# Side-chain replacements in a minibinder against ketosteroid isomerase

The target was ketosteroid isomerase from Niastella yeongjuensis.

Target sequence: MLKNQALIKLAYVAFNARNIDAILEVMHPEVKWPMAWGGGYANGHDEVRDYWEKQWKELDPHVTPVGFRERENGTLEVEVAQLVKDLAGNILFDGKVFHVYVINDGLLQRMEIEQ

Starting binder sequence: NSSRRRRKRRLKRAINRLIDEIFREIAEVIRENDEDDEDYDEELNEIADQFIRVVNAYANNENLDDDTYEKIIKQIEEILDELRELRKKVKAAQ

Folding the sequences together gives this model.
């Protein structure tokens, strides 16, 4: 469990630093990552890279893990303080969300966002 | 002042290179501790918490003075040293 928490912390640090290569290093090649607005998933490293590169052209999101809980089904729930600004600095979202991870082979394979 | 702006860009690039190196080292510790030794995982988590705090201080402030960037570099170098020592322990345990 502590190993998986460190993995997720690394991914959030890399995301906040806009370091896609570092994030992908800890993602499973068949990763399934939810896309905001429009729905569906980015599947695999190329689609995740494309999604985030497009997102960061319009938004300045920041995610901070504030709690971890293992669910009964073996998924890892992360309480996240999320701050999203536009590129002018206006706050668009400032609140709590939950990220729920499936981790396989020491890599992040799937995430779901819950309110 | 062009000279000051050029120096600030160099400090930011140095920080980013160090951050990249820490990312790689953490990923290697995670992969190398395949047997899931709990003591090493706990130490890694503590290092990751330190790293989160330093990166957040850097990433949330676009226009830090040179002294603050240099302090951040020192903090990141200390984190990297701790991580390299942890990696040696993990490798020796294999």
């Amino acid at each position: 469990m502590l190993k998986n928490q460190a993995l997720i912390k690394l991914a959030y640090v890399a995301f906040n630093a806009r370091n896609i290569d570092a994030i992908l290093e800890v993602m499973h090649p068949e990763v399934k990552w939810p896309m905001a607005w429009g729905g569906g998933y980015a599947n695999g490293h190329d689609e995740v890279r494309d999604y985030w590169e497009k997102q960061w052209k319009e938004l300045d999101p920041h995610v901070t893990p504030v709690g971890f809980r293992e669910r009964e089904n073996g998924t890892l729930e992360v309480e996240v303080a999320q701050l999203v600004k536009d590129l002018a600095g206006n706050i668009l979202f400032d609140g709590k969300v939950f990220h729920v991870y499936v981790i396989n082979d020491g890599l992040l394979q799937r995430m779901e966002i819950e309110q | 002042n062009s000279s000051r702006r050029r120096r600030k860009r160099r400090l930011k690039r140095a920080i980013n290179r160090l951050i990249d190196e820490i990312f790689r080292e953490i990923a290697e510790v995670i992969r190398e501790n395949d047997e899931d030794d709990e003591d090493y995982d706990e130490e890694l988590n503590e290092i990751a918490d330190q790293f989160i705090r330093v990166v957040n201080a850097y990433a949330n402030n676009e226009n830090l003075d040179d002294d603050t960037y240099e302090k951040i570099i020192k903090q990141i170098e200390e984190i990297l040293d701790e991580l390299r020592e942890l990696r040696k322990k993990v490798k020796a345990a294999q």

All structures and changes in binding described here were predicted by computation, and none was measured.

1. N16R, in the binder's first helix, greatly improved predicted binding and was kept. The starting design could not be placed reliably on the target, whereas this variant could. Yet binder Arg16 made no persistent contact with the target, so direct interactions did not explain the gain.

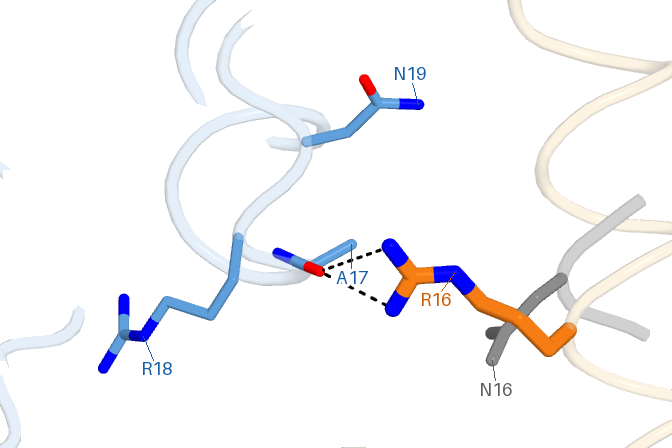
N16R near target Ala17, Arg18 and Asn19, with the old side chain in gray, the new one in orange and target residues in blue. In every panel, a dashed line is a polar contact in that particular model; some don't hold up in repeat predictions, and the text doesn't count them.

2. D49E, in the second helix, was predicted to be strongly deleterious and was dropped. Binder Asp49 had formed a salt bridge with target Lys9, and with glutamate the binding mode became uncertain. Since the charge was conserved, the extra methylene probably put the carboxylate at an unsuitable distance.

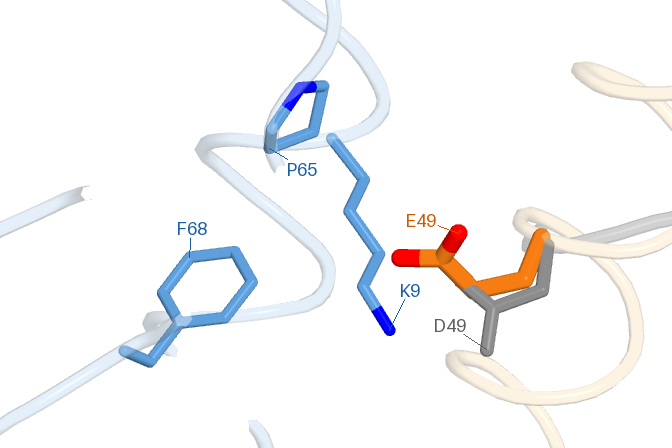
D49E, overlaid on the earlier design's pose, beside target Lys9, Pro65 and Phe68.

3. The I26P variant scored far below the best design so far. Binder Ile26 had rested against target Leu10, and with proline no dependable complex emerged. Proline lacks a backbone amide hydrogen, so it likely disturbed the first helix as well as removing a hydrophobic contact.

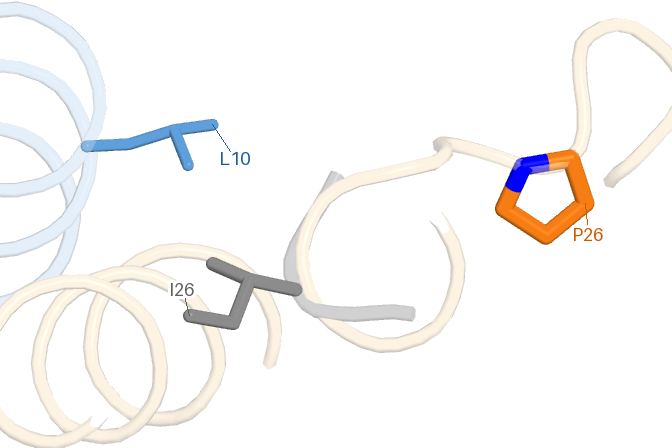
I26P, superposed on the earlier design's pose, next to target Leu10.

4. N45D was predicted to destabilize the complex severely. From the second helix, binder Asn45 had hydrogen-bonded to target Lys9 and to the backbone of Leu2 and Ala6, while the variant had no well-defined placement. Aspartate is nearly the same shape but cannot donate hydrogen bonds to backbone carbonyls, which may be why it was a poor substitute.

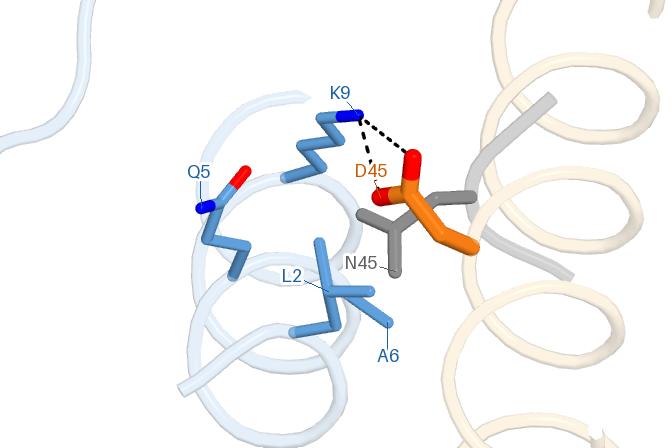
N45D among target Leu2, Gln5, Ala6 and Lys9.

5. With A59S, predicted binding was essentially unchanged, and the alanine stayed. This binder loop residue only grazed target Asn16 and His62, and serine did the same. The added hydroxyl apparently found nothing useful to do at this edge of the interface.

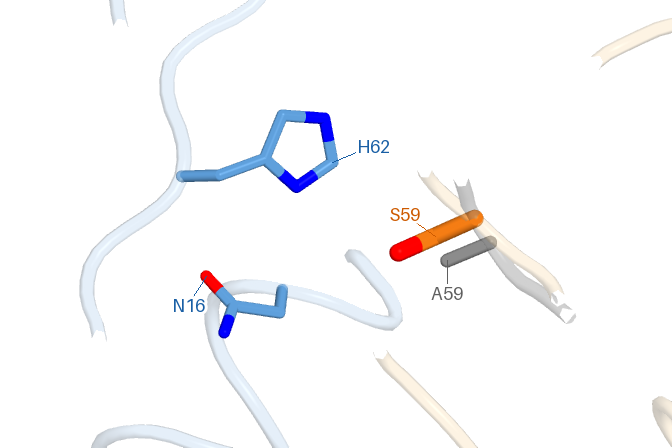
A59S near target Asn16 and His62.

6. I52Y was predicted to be neutral and was not adopted. Binder Ile52, on the second helix, had lain against target Lys9, Val13 and Pro65. Tyrosine gave up Lys9 but hydrogen-bonded to target Thr64 and the Val63 backbone. Among other shifts, binder Asp20 lost its hydrogen bond to target Asn19, so gains and losses may have cancelled.

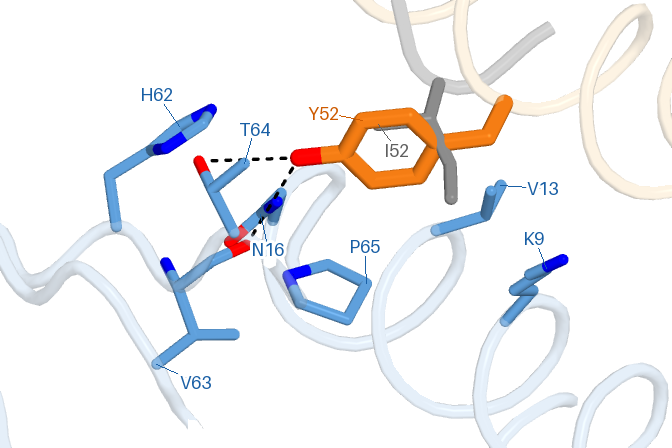
I52Y with target Lys9, Val13, Val63, Thr64 and Pro65.

7. Predicted binding was sharply reduced by D41K. Binder Asp41, early in the second helix, had sat against target Leu2 and Lys3, and the lysine variant could not be positioned with confidence. Repulsion between the new positive charge and target Lys3 was a plausible cause.

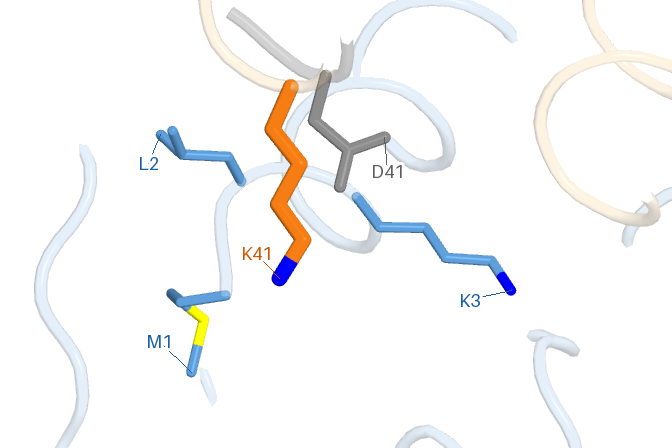
D41K beside target Met1, Leu2 and Lys3.

8. F51L was predicted to be beneficial and joined N16R in the best design so far. Both side chains touched target Val13 from the second helix. With leucine, binder Leu44 and Ala48 also reached target Leu10, although the first helix lost contacts with target Lys3 and Asn19. The smaller side chain may have let the second helix settle closer.

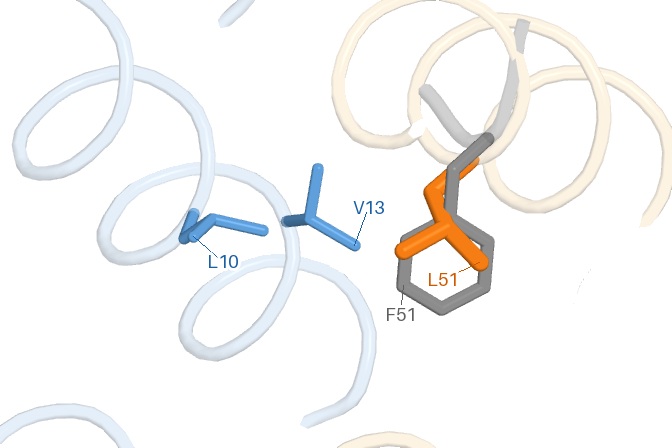
F51L with target Leu10 and Val13.

9. R16Y scored below the best design so far, and the arginine was retained. Binder Arg16 had merely brushed target Ala17 and Arg18, whereas tyrosine hydrogen-bonded to target Asn19 and Asp21. Packing shifted elsewhere, with binder Phe23 leaving target Val13 and binder Leu44 leaving target Leu10. The new polar bonds perhaps did not repay that rearrangement.

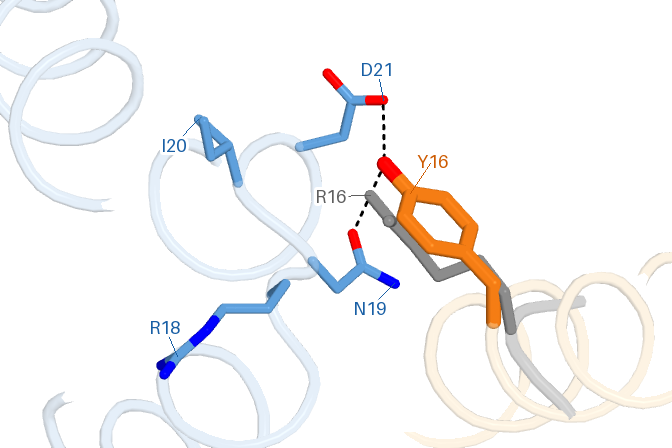
R16Y, with the old binder overlaid on the new pose, near target Arg18, Asn19, Ile20 and Asp21.

10. Together, A27L and I52L were predicted to stabilize the complex, and both were carried forward. Binder Ala27 had made no lasting contact, but leucine reached from the first helix to target Leu10, Glu25 and Val26. Binder Leu52 kept the isoleucine's contacts with target Lys9, Val13 and Pro65 and added Tyr12. Broader nonpolar packing probably helped, though neither replacement was tested alone.

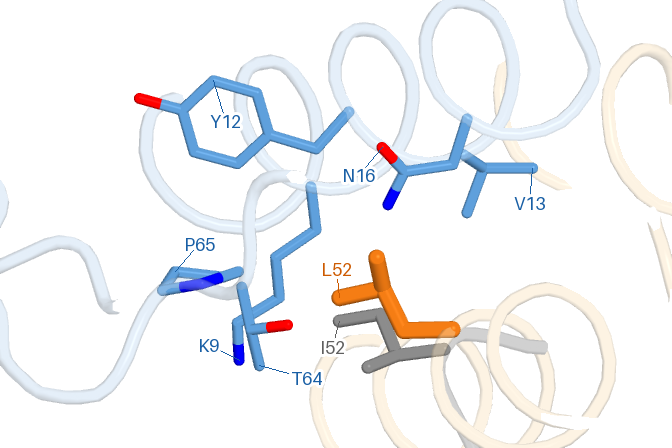
I52L among target Lys9, Tyr12, Val13 and Pro65.

11. The pair F23M and A48G reduced predicted binding. Binder Phe23, on the first helix, had covered target Leu10, Ala14 and Ala22, and methionine extended this to Val13 and Asn19. Binder Ala48 had leaned on target Lys9, a contact that glycine lost. Glycine also tends to weaken helices, but this variant could not separate the two effects.

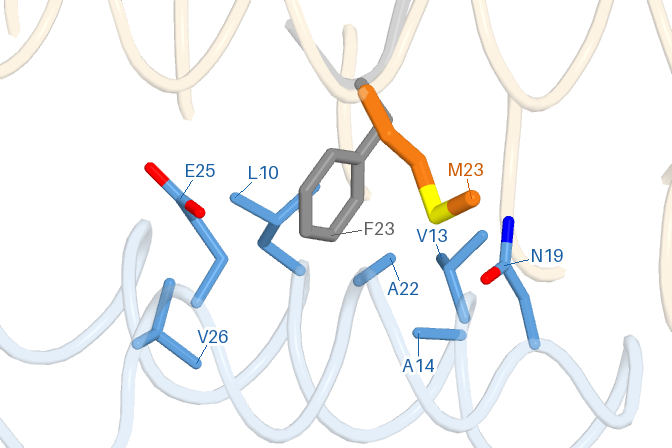
F23M, from the paired variant, with target Leu10, Val13, Ala14, Asn19 and Ala22.

12. F23M alone was also predicted to be deleterious, so the glycine was not needed for a loss. Methionine again touched more of the target than phenylalanine had, but a flexible chain may fill this patch less well than a rigid ring. Farther away, contacts with target Lys3 were reshuffled, costing binder Glu35 its backbone hydrogen bond and binder Asp41 its salt bridge.

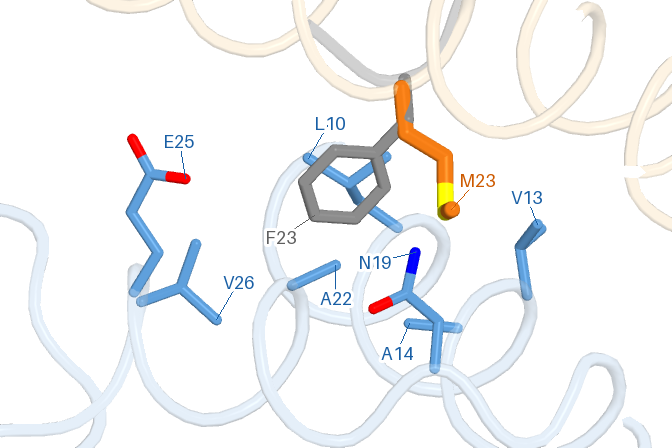
F23M alone, with target Leu10, Val13, Ala14, Asn19 and Ala22.

13. D41Q scored about level with the best design so far and was not kept. Glutamine still touched target Leu2 but lost the aspartate's packing and salt bridge with target Lys3. That bridge therefore seemed dispensable, suggesting that the earlier lysine at binder position 41 had suffered more from adding a positive charge than from removing a negative one.

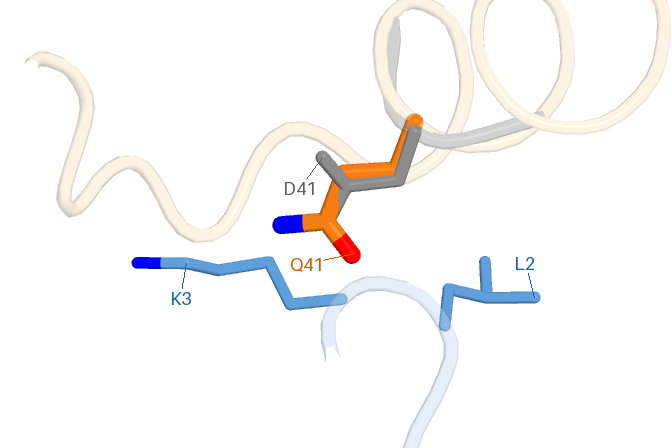
D41Q beside target Leu2 and Lys3.

14. D20Q was predicted to destabilize the complex greatly. Binder Asp20, on the first helix, had hydrogen-bonded to target Asn19, while glutamine only skimmed target Asn19, Asp21 and Glu25. Along the same helix, binder Ile30 lost its packing against target Ala6 and Leu7. The short carboxylate may have helped hold the whole helix in register.

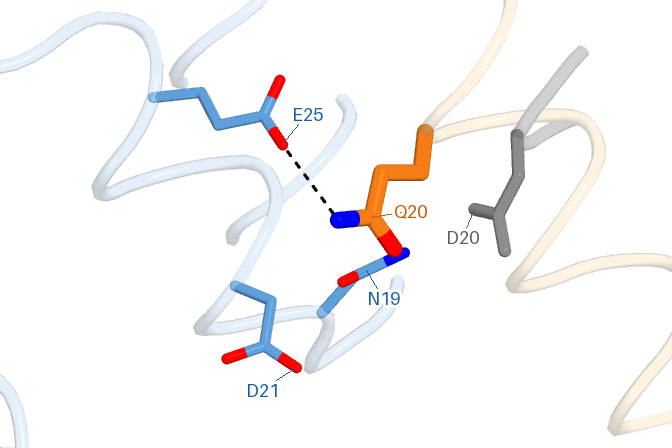
D20Q near target Asn19, Asp21 and Glu25.

15. N33Q, in the loop after the first helix, left predicted binding about the same and was not adopted. Glutamine lay against target Lys3 as asparagine had. A backbone hydrogen bond to that lysine passed from binder Glu35 to binder Asp37, suggesting that the loop could hold it in more than one way.

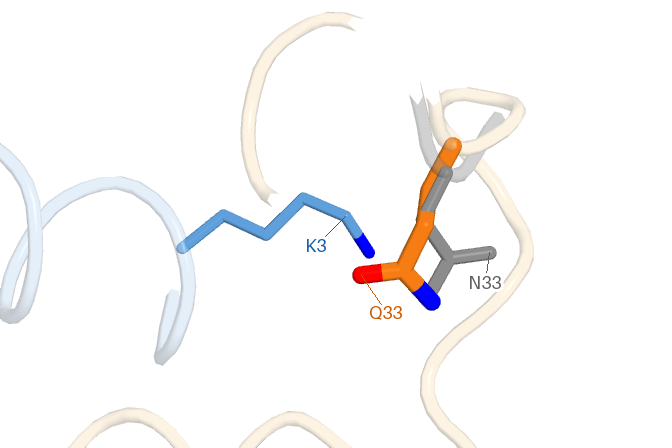
N33Q next to target Lys3.

16. The F23Y replacement was predicted to be neutral, and phenylalanine stayed. Tyrosine preserved the contacts with target Leu10, Ala14 and Ala22 and added a hydrogen bond to the Ala22 backbone. Set beside the methionine result, this pointed to the aromatic ring as the useful feature. The new bond may only have offset the cost of desolvating the hydroxyl.

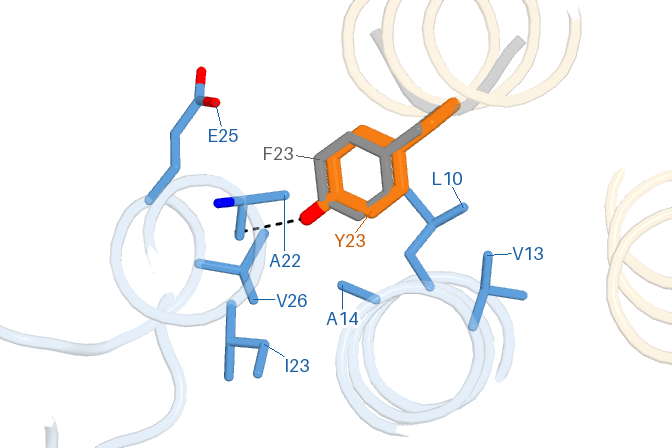
F23Y with target Leu10, Ala14, Ala22 and their neighbors.

17. N60M made no appreciable difference to predicted binding and was set aside. Binder Asn60, a loop residue, had touched target His62, and methionine reached target Leu83 as well. Meanwhile, binder Asp36 and Asp41 lost their salt bridges to target Lys3. The extra packing at the rim brought no evident net gain.

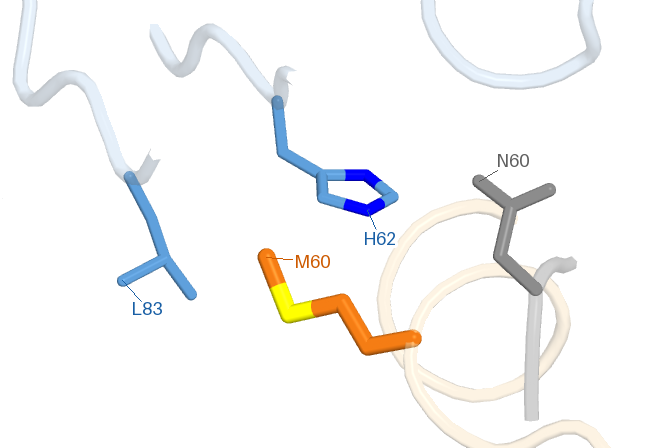
N60M, with the old binder overlaid on the new pose, beside target His62 and Leu83.

18. The N33L variant scored on a par with the best design so far and did not displace it. Leucine kept the asparagine's packing against target Lys3 and added a hydrogen bond through its own backbone, while binder Arg31 lost its polar links to target Glu25. Binder position 33 thus appeared to accept amide and aliphatic side chains alike.

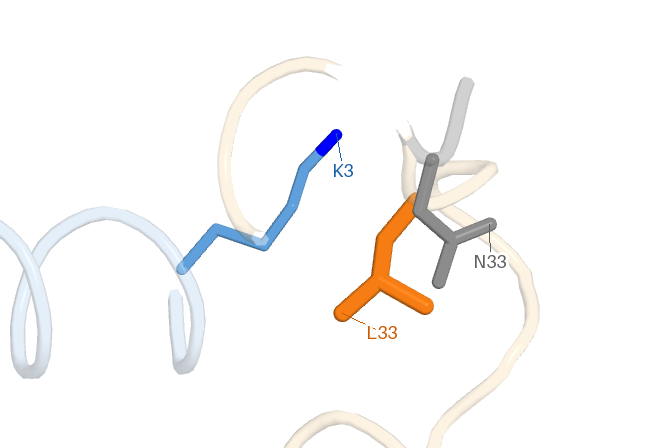
N33L next to target Lys3.

19. With N45Q, predicted binding was reduced. Glutamine retained the hydrogen bonds to target Lys9 and the Leu2 backbone and packed more widely, but lost the bond to the target's Ala6 backbone. Taken with the larger loss from aspartate, this suggested that the site favored both an amide and the shorter reach of asparagine.

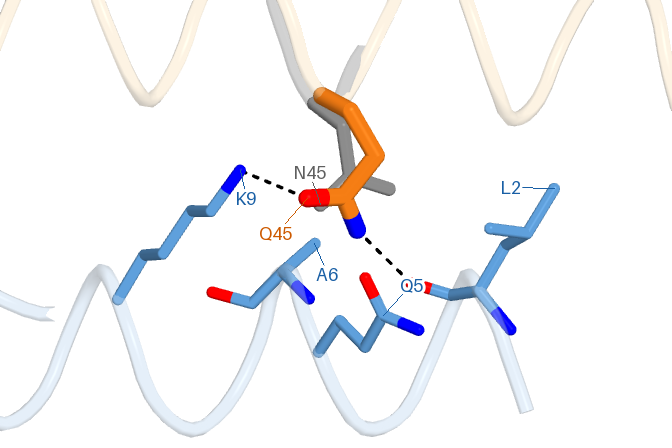
N45Q among target Leu2, Gln5, Ala6 and Lys9.

The best design overall was variant 10, carrying N16R, A27L, F51L and I52L. It scored far above the start, and its interface was predicted with confidence.

Final binder sequence: NSSRRRRKRRLKRAIRRLIDEIFREILEVIRENDEDDEDYDEELNEIADQLLRVVNAYANNENLDDDTYEKIIKQIEEILDELRELRKKVKAAQ

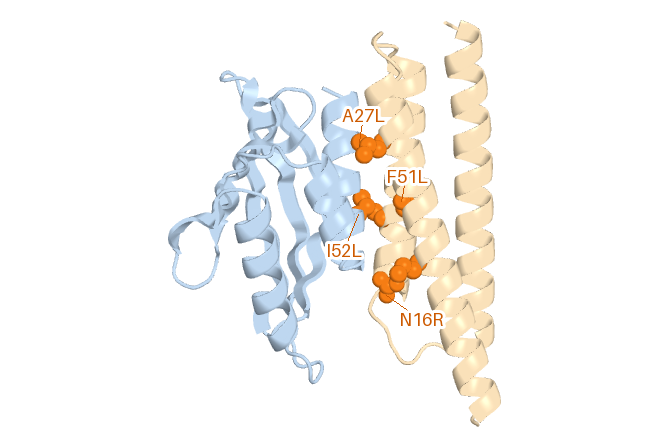
The final complex, with the target in pale blue, the binder in pale orange and the side chains that differ from the start as orange spheres.

For this target, the predictions favored two binder helices covering the nonpolar surface around target Leu10 and Val13. On the binder, that meant an aromatic ring at position 23, isoleucine at 26, leucine rather than phenylalanine at 51, and leucines at 27 and 52, which were supported only as a pair. Around this core they favored short polar side chains: binder Asp20 for target Asn19, binder Asn45 for the target's N-terminal backbone, and binder Asp49 for target Lys9. Arginine was preferred at binder position 16, though its contacts did not show why.

Binder positions 33, 59 and 60 tolerated the replacements tried but gained nothing from them. The predictions argued against lengthening the binder's side chains at 20, 45 or 49, and against a carboxylate at 45, methionine at 23, proline within the first helix or a positive charge at 41, facing target Lys3.